Designing a minibinder against the archaeal UPF0201 protein C4K48_12095

The site on the archaeal UPF0201 protein C4K48_12095 poses a mixed chemical problem. Its largely helical surface sets leucine, valine and phenylalanine side chains among arginines, a lysine and an aspartate, so a binder has to cover oily groups while accommodating their charged neighbours.

Target sequence: MEITIRCPVHPTEDTERVKKAVETHLGDIPLGIVKHDQILEMTSTDTDRDRLSLVKQAIHEKRILAAVRTRLLKNFNDLEYTTSIHLDKQAAFVGKFRLIDNDDENPPLGSIEIHLLFTSVPLFREFLDWFCPRTKDGKVIS

Starting binder, 73 residues: MTVRDVYFLLVVSIYRNPDQTKEEILEEAKRKFGEFSKEELEKFLKEIKEEAKINPLEPTEQKQVELLEEILQ

Backbone model:
Amino acid sequence: MEITIRCPVHPTEDTERVKKAVETHLGDIPLGIVKHDQILEMTSTDTDRDRLSLVKQAIHEKRILAAVRTRLLKNFNDLEYTTSIHLDKQAAFVGKFRLIDNDDENPPLGSIEIHLLFTSVPLFREFLDWFCPRTKDGKVIS
Amino acid sequence: MTVRDVYFLLVVSIYRNPDQTKEEILEEAKRKFGEFSKEELEKFLKEIKEEAKINPLEPTEQKQVELLEEILQ
Repeated sequence: MEITIRCPVHPTEDTERVKKAVETHLGDIPLGIVKHDQILEMTSTDTDRDRLSLVKQAIHEKRILAAVRTRLLKNFNDLEYTTSIHLDKQAAFVGKFRLIDNDDENPPLGSIEIHLLFTSVPLFREFLDWFCPRTKDGKVIS
Repeated sequence: MTVRDVYFLLVVSIYRNPDQTKEEILEEAKRKFGEFSKEELEKFLKEIKEEAKINPLEPTEQKQVELLEEILQ
């Protein structure tokens, strides 16, 4: 699997502050800056799912496993084997974990995107069971 | 692709296409499961039902199991 973290840096934003927001949820990861269509983008790519261990912990602590699982399923592209979730960048500035779970929500300064690429359907199923296992009455059952 | 892989992708399709009618969902399931023998489908159905006794299915997963049962009638 491949994990790509992306977060835009708008011209009105401080790059170091955006880096701290990303690090709030993902820890000390190697972040590069690239330019896409006149906008700077902070990005990191890895193949190790342990890159997501802090996010996985936050999902469990906030008891939003079902919401995250549903979002990953809704976003799954069965031709490319890709999916994503988005974290609220403004919440991250103040140390809060907030999943962007509304299709109509489009934050004007962007979000922290966690983009996932899988080589097979079984690998995506295995990832779901690890990252956001099924729950019953708010408790993990697998 | 295995029957389980097709089943999972049919579950994903329900999440991706929330405005589908029951008839549209059933027609897609018939088309995709139609690539397998009755024996293969019955074997999978038995396996998923046994798994569900330990790890209950989510509502969307249960919907696809019910559709597979309907197809095999």

All structures and binding outcomes here are computed predictions, not measurements. Each mutant is compared with its parent, the best design up to that point.

1. Binder N55, in a loop, rests against target S142. Does N55M make the binder less sticky toward the target? Result: No, it is predicted to be about equally sticky, and the parent stays. The methionine lies against target R134 instead, apparently an even trade.

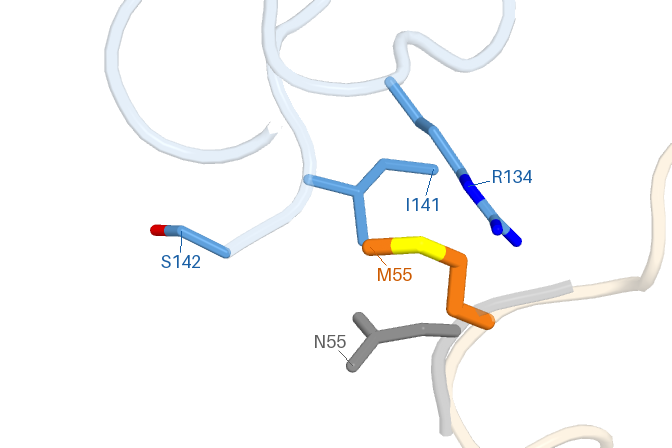
Binder change N55M, with the old side chain in gray, the new one in orange, and target R134, I141 and S142 in blue. Here and below, any dashes link polar atoms that lie close in one sampled model; the description keeps to bonds found in a majority of the models.

2. Binder F8, on helix 1, nestles among target L73, V121, F124, R125 and L128. Does the F8W mutant hold on as well as its parent? Result: No, it is predicted to hold on far less well and is dropped. Tryptophan touches the same residues, so the contacts alone do not explain the loss. Its larger ring may fit this mostly hydrophobic pocket poorly.

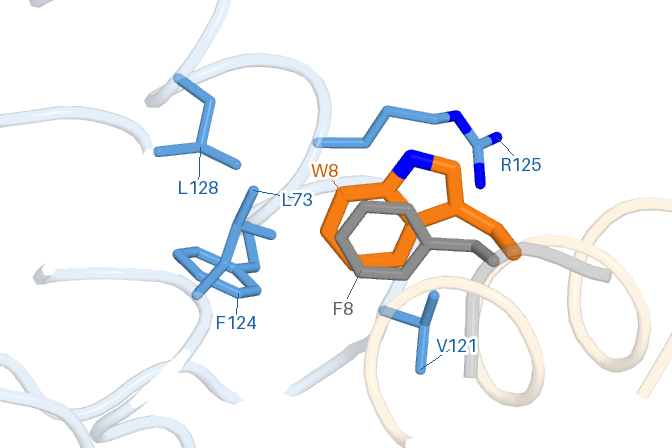
F8W with target L73, V121, F124, R125 and L128.

3. Binder E58, in a loop, forms a salt bridge with target R69 and leans on R134. What is the expected effect of E58A on affinity? Result: A predicted decrease, so the parent stays. Alanine only grazes R134, and removing a negative charge beside these arginines probably costs electrostatic attraction.

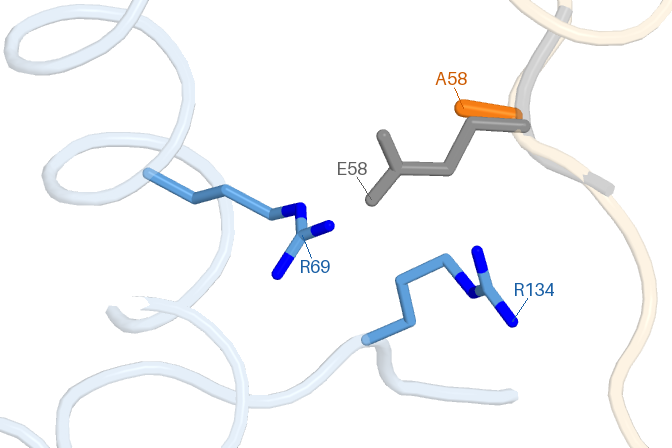
E58A with target R69 and R134.

4. Binder L9, on helix 1, sits against target F76 and V121. Is the L9D mutant less sticky? Result: Yes, it is predicted to be much less sticky and is discarded. The binder cannot be placed reliably on the target, plausibly because a carboxylate pays heavily for shedding water against nonpolar side chains.

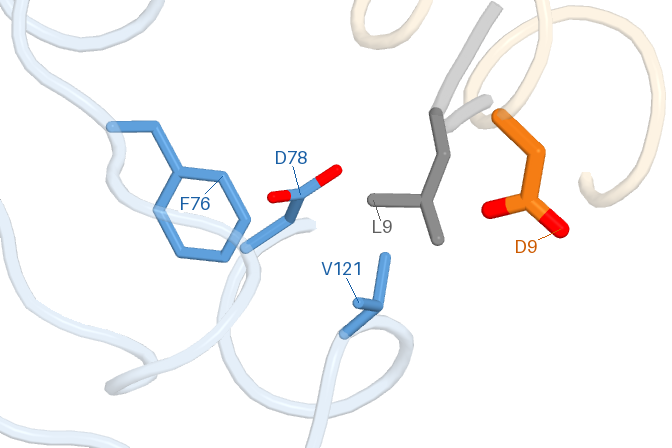
L9D with target F76, D78 and V121.

5. Binder Y15, on helix 1, lies across target T70, L73 and K74. Does the binder keep its grip with Y15L? Result: No, the modelled grip is far weaker, and tyrosine stays. Leucine reaches only L73, while elsewhere binder N55 picks up target I141. A smaller, branched side chain seems unable to cover the surface that the ring spans.

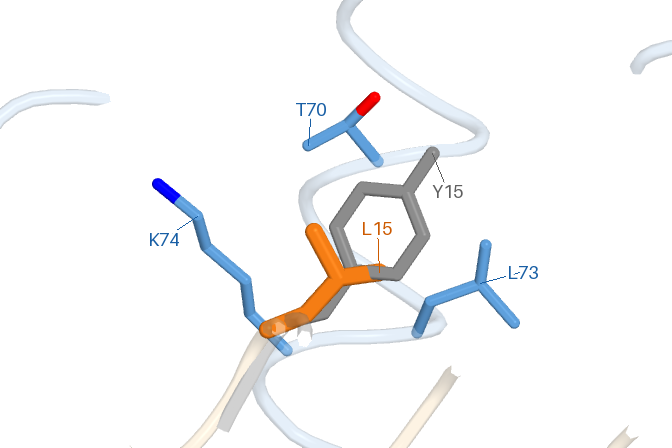
Y15L with target T70, L73 and K74.

6. Y15E puts an acid in place of the same binder ring over target T70, L73 and K74. How is affinity expected to respond? Result: With a large predicted decrease, so the parent stays. No dependable binding arrangement emerges. Any attraction to K74 is probably outweighed by losing the ring and bringing a charge near L73.

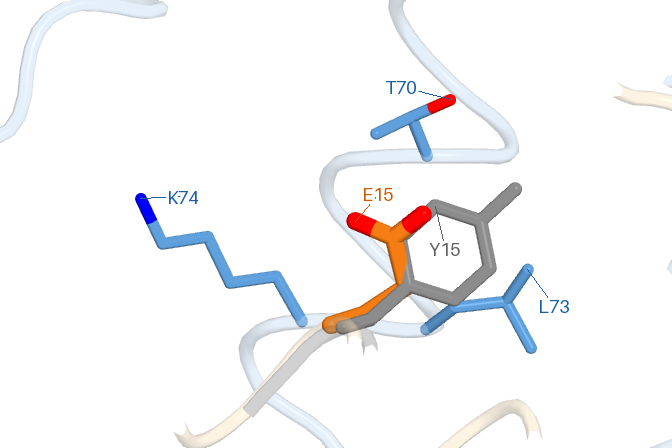
Y15E with target T70, L73 and K74.

7. Binder R4, on helix 1, lies against target R125, although both are positive. Does R4Y make the binder less sticky? Result: No, predicted stickiness is about the same, and the change is not kept. Tyrosine preserves the contact without the like charge, which suggests that the repulsion costs little.

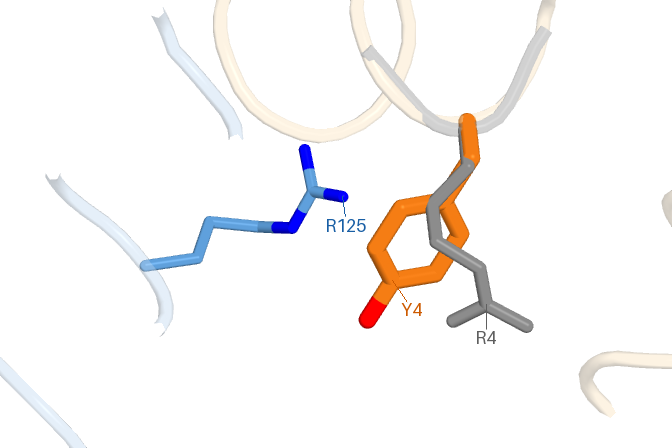
R4Y with target R125.

8. L9E replaces the binder leucine that meets target F76 and V121 with glutamate. Does this mutant hold on as well as the parent? Result: No, it is predicted to hold on much less well and is set aside. Its position on the target is uncertain. Glutamate is longer than aspartate but likely meets the same difficulty of burying a charge in an oily patch.

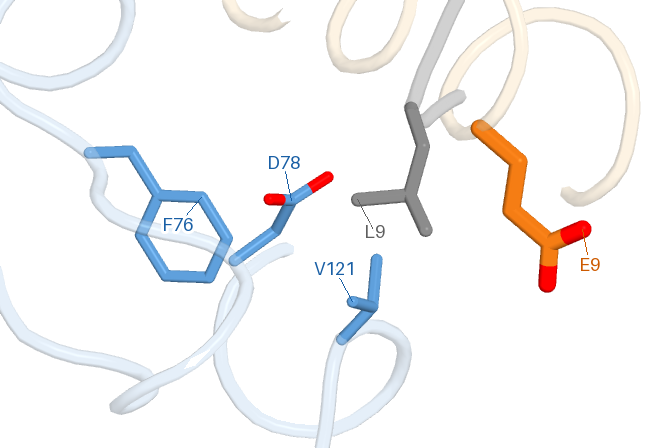
L9E with target F76, D78 and V121.

9. Y15S exchanges the binder tyrosine on target T70, L73 and K74 for serine. What is the expected effect on affinity? Result: A large computed decrease, and the parent stays. The prediction settles on no trustworthy complex. Serine retains a hydroxyl, so this outcome, alongside those for leucine and glutamate, points to the broad ring as the useful feature.

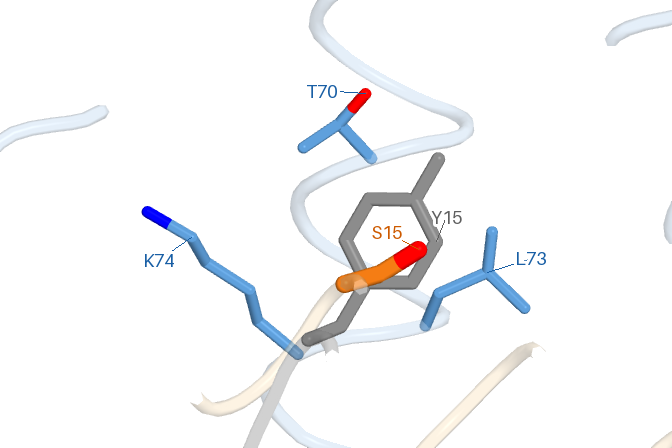
Y15S with target T70, L73 and K74.

10. Binder R16, on helix 1, touches target K74 and F76 and hydrogen bonds to the F76 backbone. Is the R16E mutant less sticky? Result: Yes, it is predicted to be less sticky and is dropped. Glutamate keeps only the K74 contact, probably because it cannot donate a hydrogen bond to a backbone carbonyl.

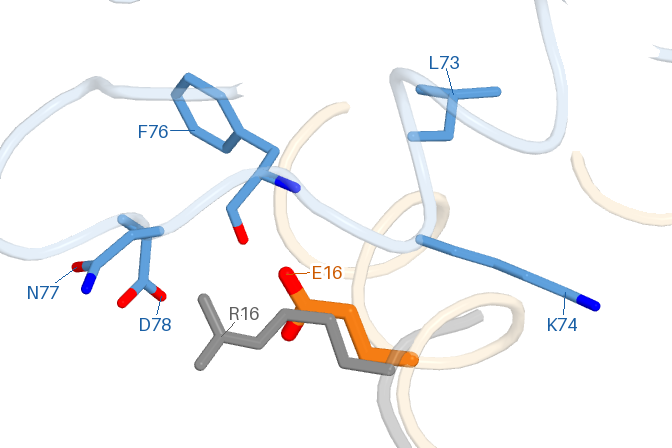
R16E with target L73, K74, F76, N77 and D78.

11. R16K substitutes lysine for that binder arginine, which rests on target K74 and F76 and bonds to the latter's backbone. Does the binder still hold on as well? Result: Yes, and it is predicted to hold on even better, so this mutant becomes the parent. Lysine gives up packing against F76 but stays against K74 and hydrogen bonds to the backbones of both. Its compact ammonium group may suit these carbonyls better than arginine's flat guanidinium does.

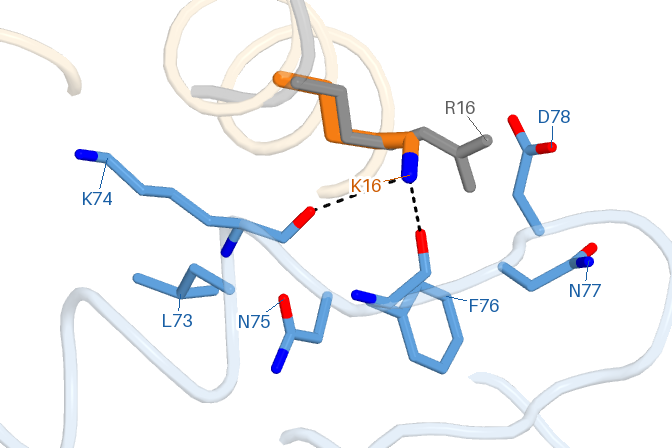
R16K with target residues L73 through D78.

12. R4D reverses the charge of the binder arginine lying against target R125. What is expected to happen to affinity? Result: A large predicted decrease, so the R16K parent stays. Aspartate scarcely reaches R125, binder N55 leaves target S142, and binder E58 loses its salt bridge to target R69. Since arginine and tyrosine both serve here, reach may matter more than opposite charge.

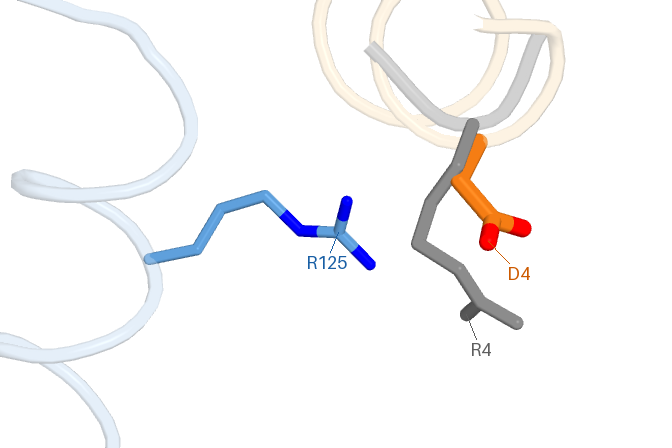
R4D with target R125.

13. E58D shortens the binder loop acid that pairs with target R69 and leans on R134. Does the binder become less sticky? Result: No, it is predicted to become stickier, and E58D joins R16K in the parent. Aspartate only brushes R69 and R134, and binder N55 loses target S142, so these contacts do not explain the gain. In this mutant binder E61, on helix 4, forms salt bridges with R69 as well as its original partner, R134. Perhaps the shorter acid leaves room for E61 while keeping the charge that alanine lacks.

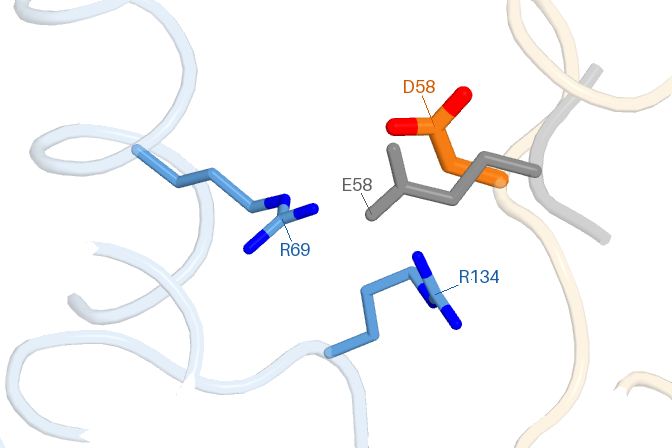
E58D with target R69 and R134.

14. Binder I25, on helix 2, has no lasting contact with the target. Does the I25S mutant hold on as well as its parent? Result: Yes, about as well in the prediction, and the parent stays. Serine also remains clear of the target. Binder Y15 loses its touch on target K74, apparently at little cost.

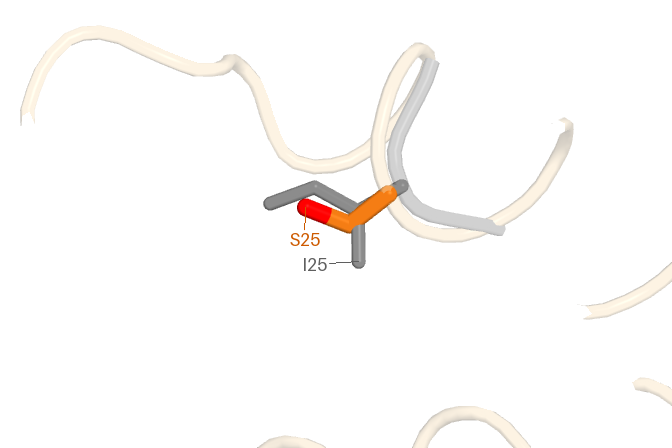
I25S, with no target residue near enough to draw.

15. Binder F33, also on helix 2, lies away from the interface. What is the expected effect of F33L on affinity? Result: None to speak of is predicted, and the change is not kept. Leucine does not engage the target either, which likely accounts for the indifference.

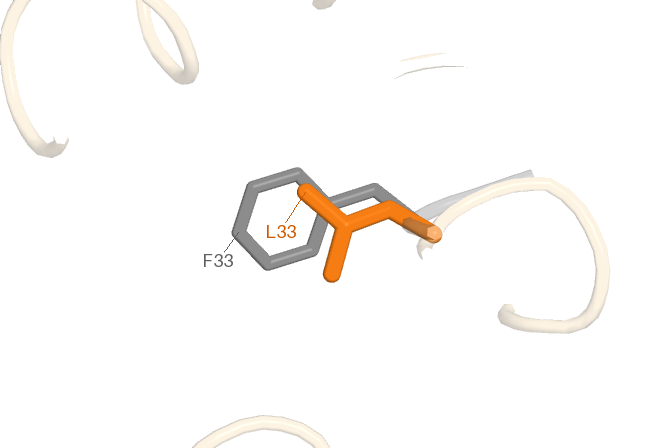
F33L, with no target residue close enough to show.

16. Binder D5, on helix 1, touches target V121 and P122 and forms a salt bridge with R125. Does D5Q make the binder less sticky? Result: Yes, it is predicted to be less sticky, so aspartate stays. Glutamine retains only P122. The lost charge pair is the likely cause, perhaps together with the lost V121 contact.

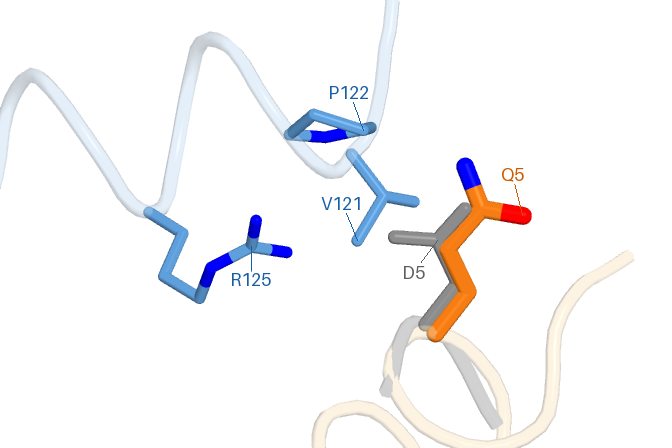
D5Q with target V121, P122 and R125.

17. Binder K38, on helix 3, makes no persistent contact with the target. Does the binder keep its grip with K38R? Result: Yes, the modelled grip is about the same, and the parent stays. Arginine keeps the charge and is likewise out of reach, so the interface probably feels little difference.

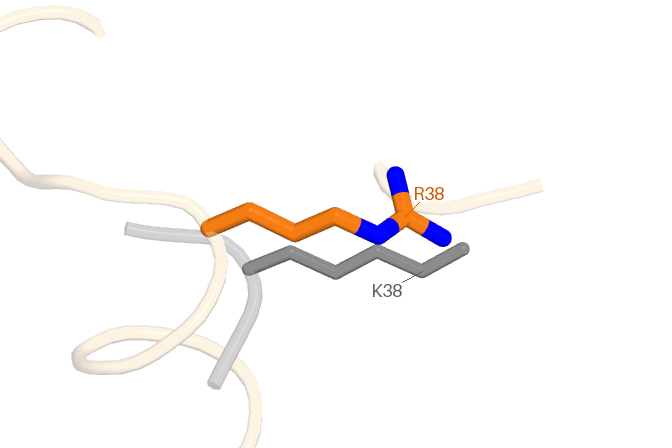
K38R, with no target residue within drawing range.

18. Binder E35, on helix 2, has no regular partner on the target. How is affinity expected to respond to E35K? Result: Hardly at all in the prediction, and the change is not kept. Lysine finds no partner either, though binder N55 gains a contact with target I141. The reversed charge is presumably too distant to matter.

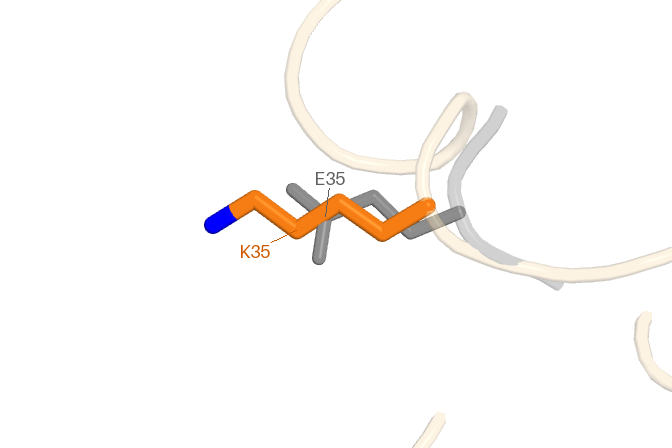
E35K, with no target residue near enough to appear.

The best design is mutant 13, which carries R16K and E58D. It is predicted to bind far better than the starting binder, and its interface is modelled with confidence.

Final sequence: MTVRDVYFLLVVSIYKNPDQTKEEILEEAKRKFGEFSKEELEKFLKEIKEEAKINPLDPTEQKQVELLEEILQ

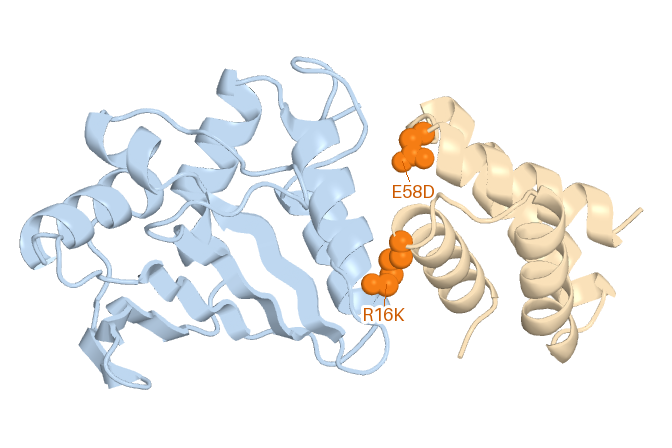
The final complex, with the target in pale blue, the binder in pale orange, and the changed binder side chains K16 and D58 as orange spheres.

For this target, the predictions favor a binder whose helix 1 presents a closely fitted hydrophobic face. That means phenylalanine at position 8 in the pocket around target L73, F124 and L128, leucine at 9 against target F76 and V121, and a broad tyrosine ring at 15 across target T70, L73 and K74. Binder V12 also touches target F76, though no mutant tests it.

Around that face, they favor aspartate at 5 to pair with target R125, a large side chain at 4 to lie against it, and lysine at 16 to hydrogen bond to the backbone of target K74 and F76. Near target R69 and R134 they favor a short acid at 58, with the untested binder E61 supplying the salt bridges. They disfavor tryptophan at 8, acids at 4, 9, 15 or 16, loss of the ring at 15, and loss of the charge at 5 or 58. The changes tried at binder positions 25, 33, 35, 38 and 55 make little predicted difference.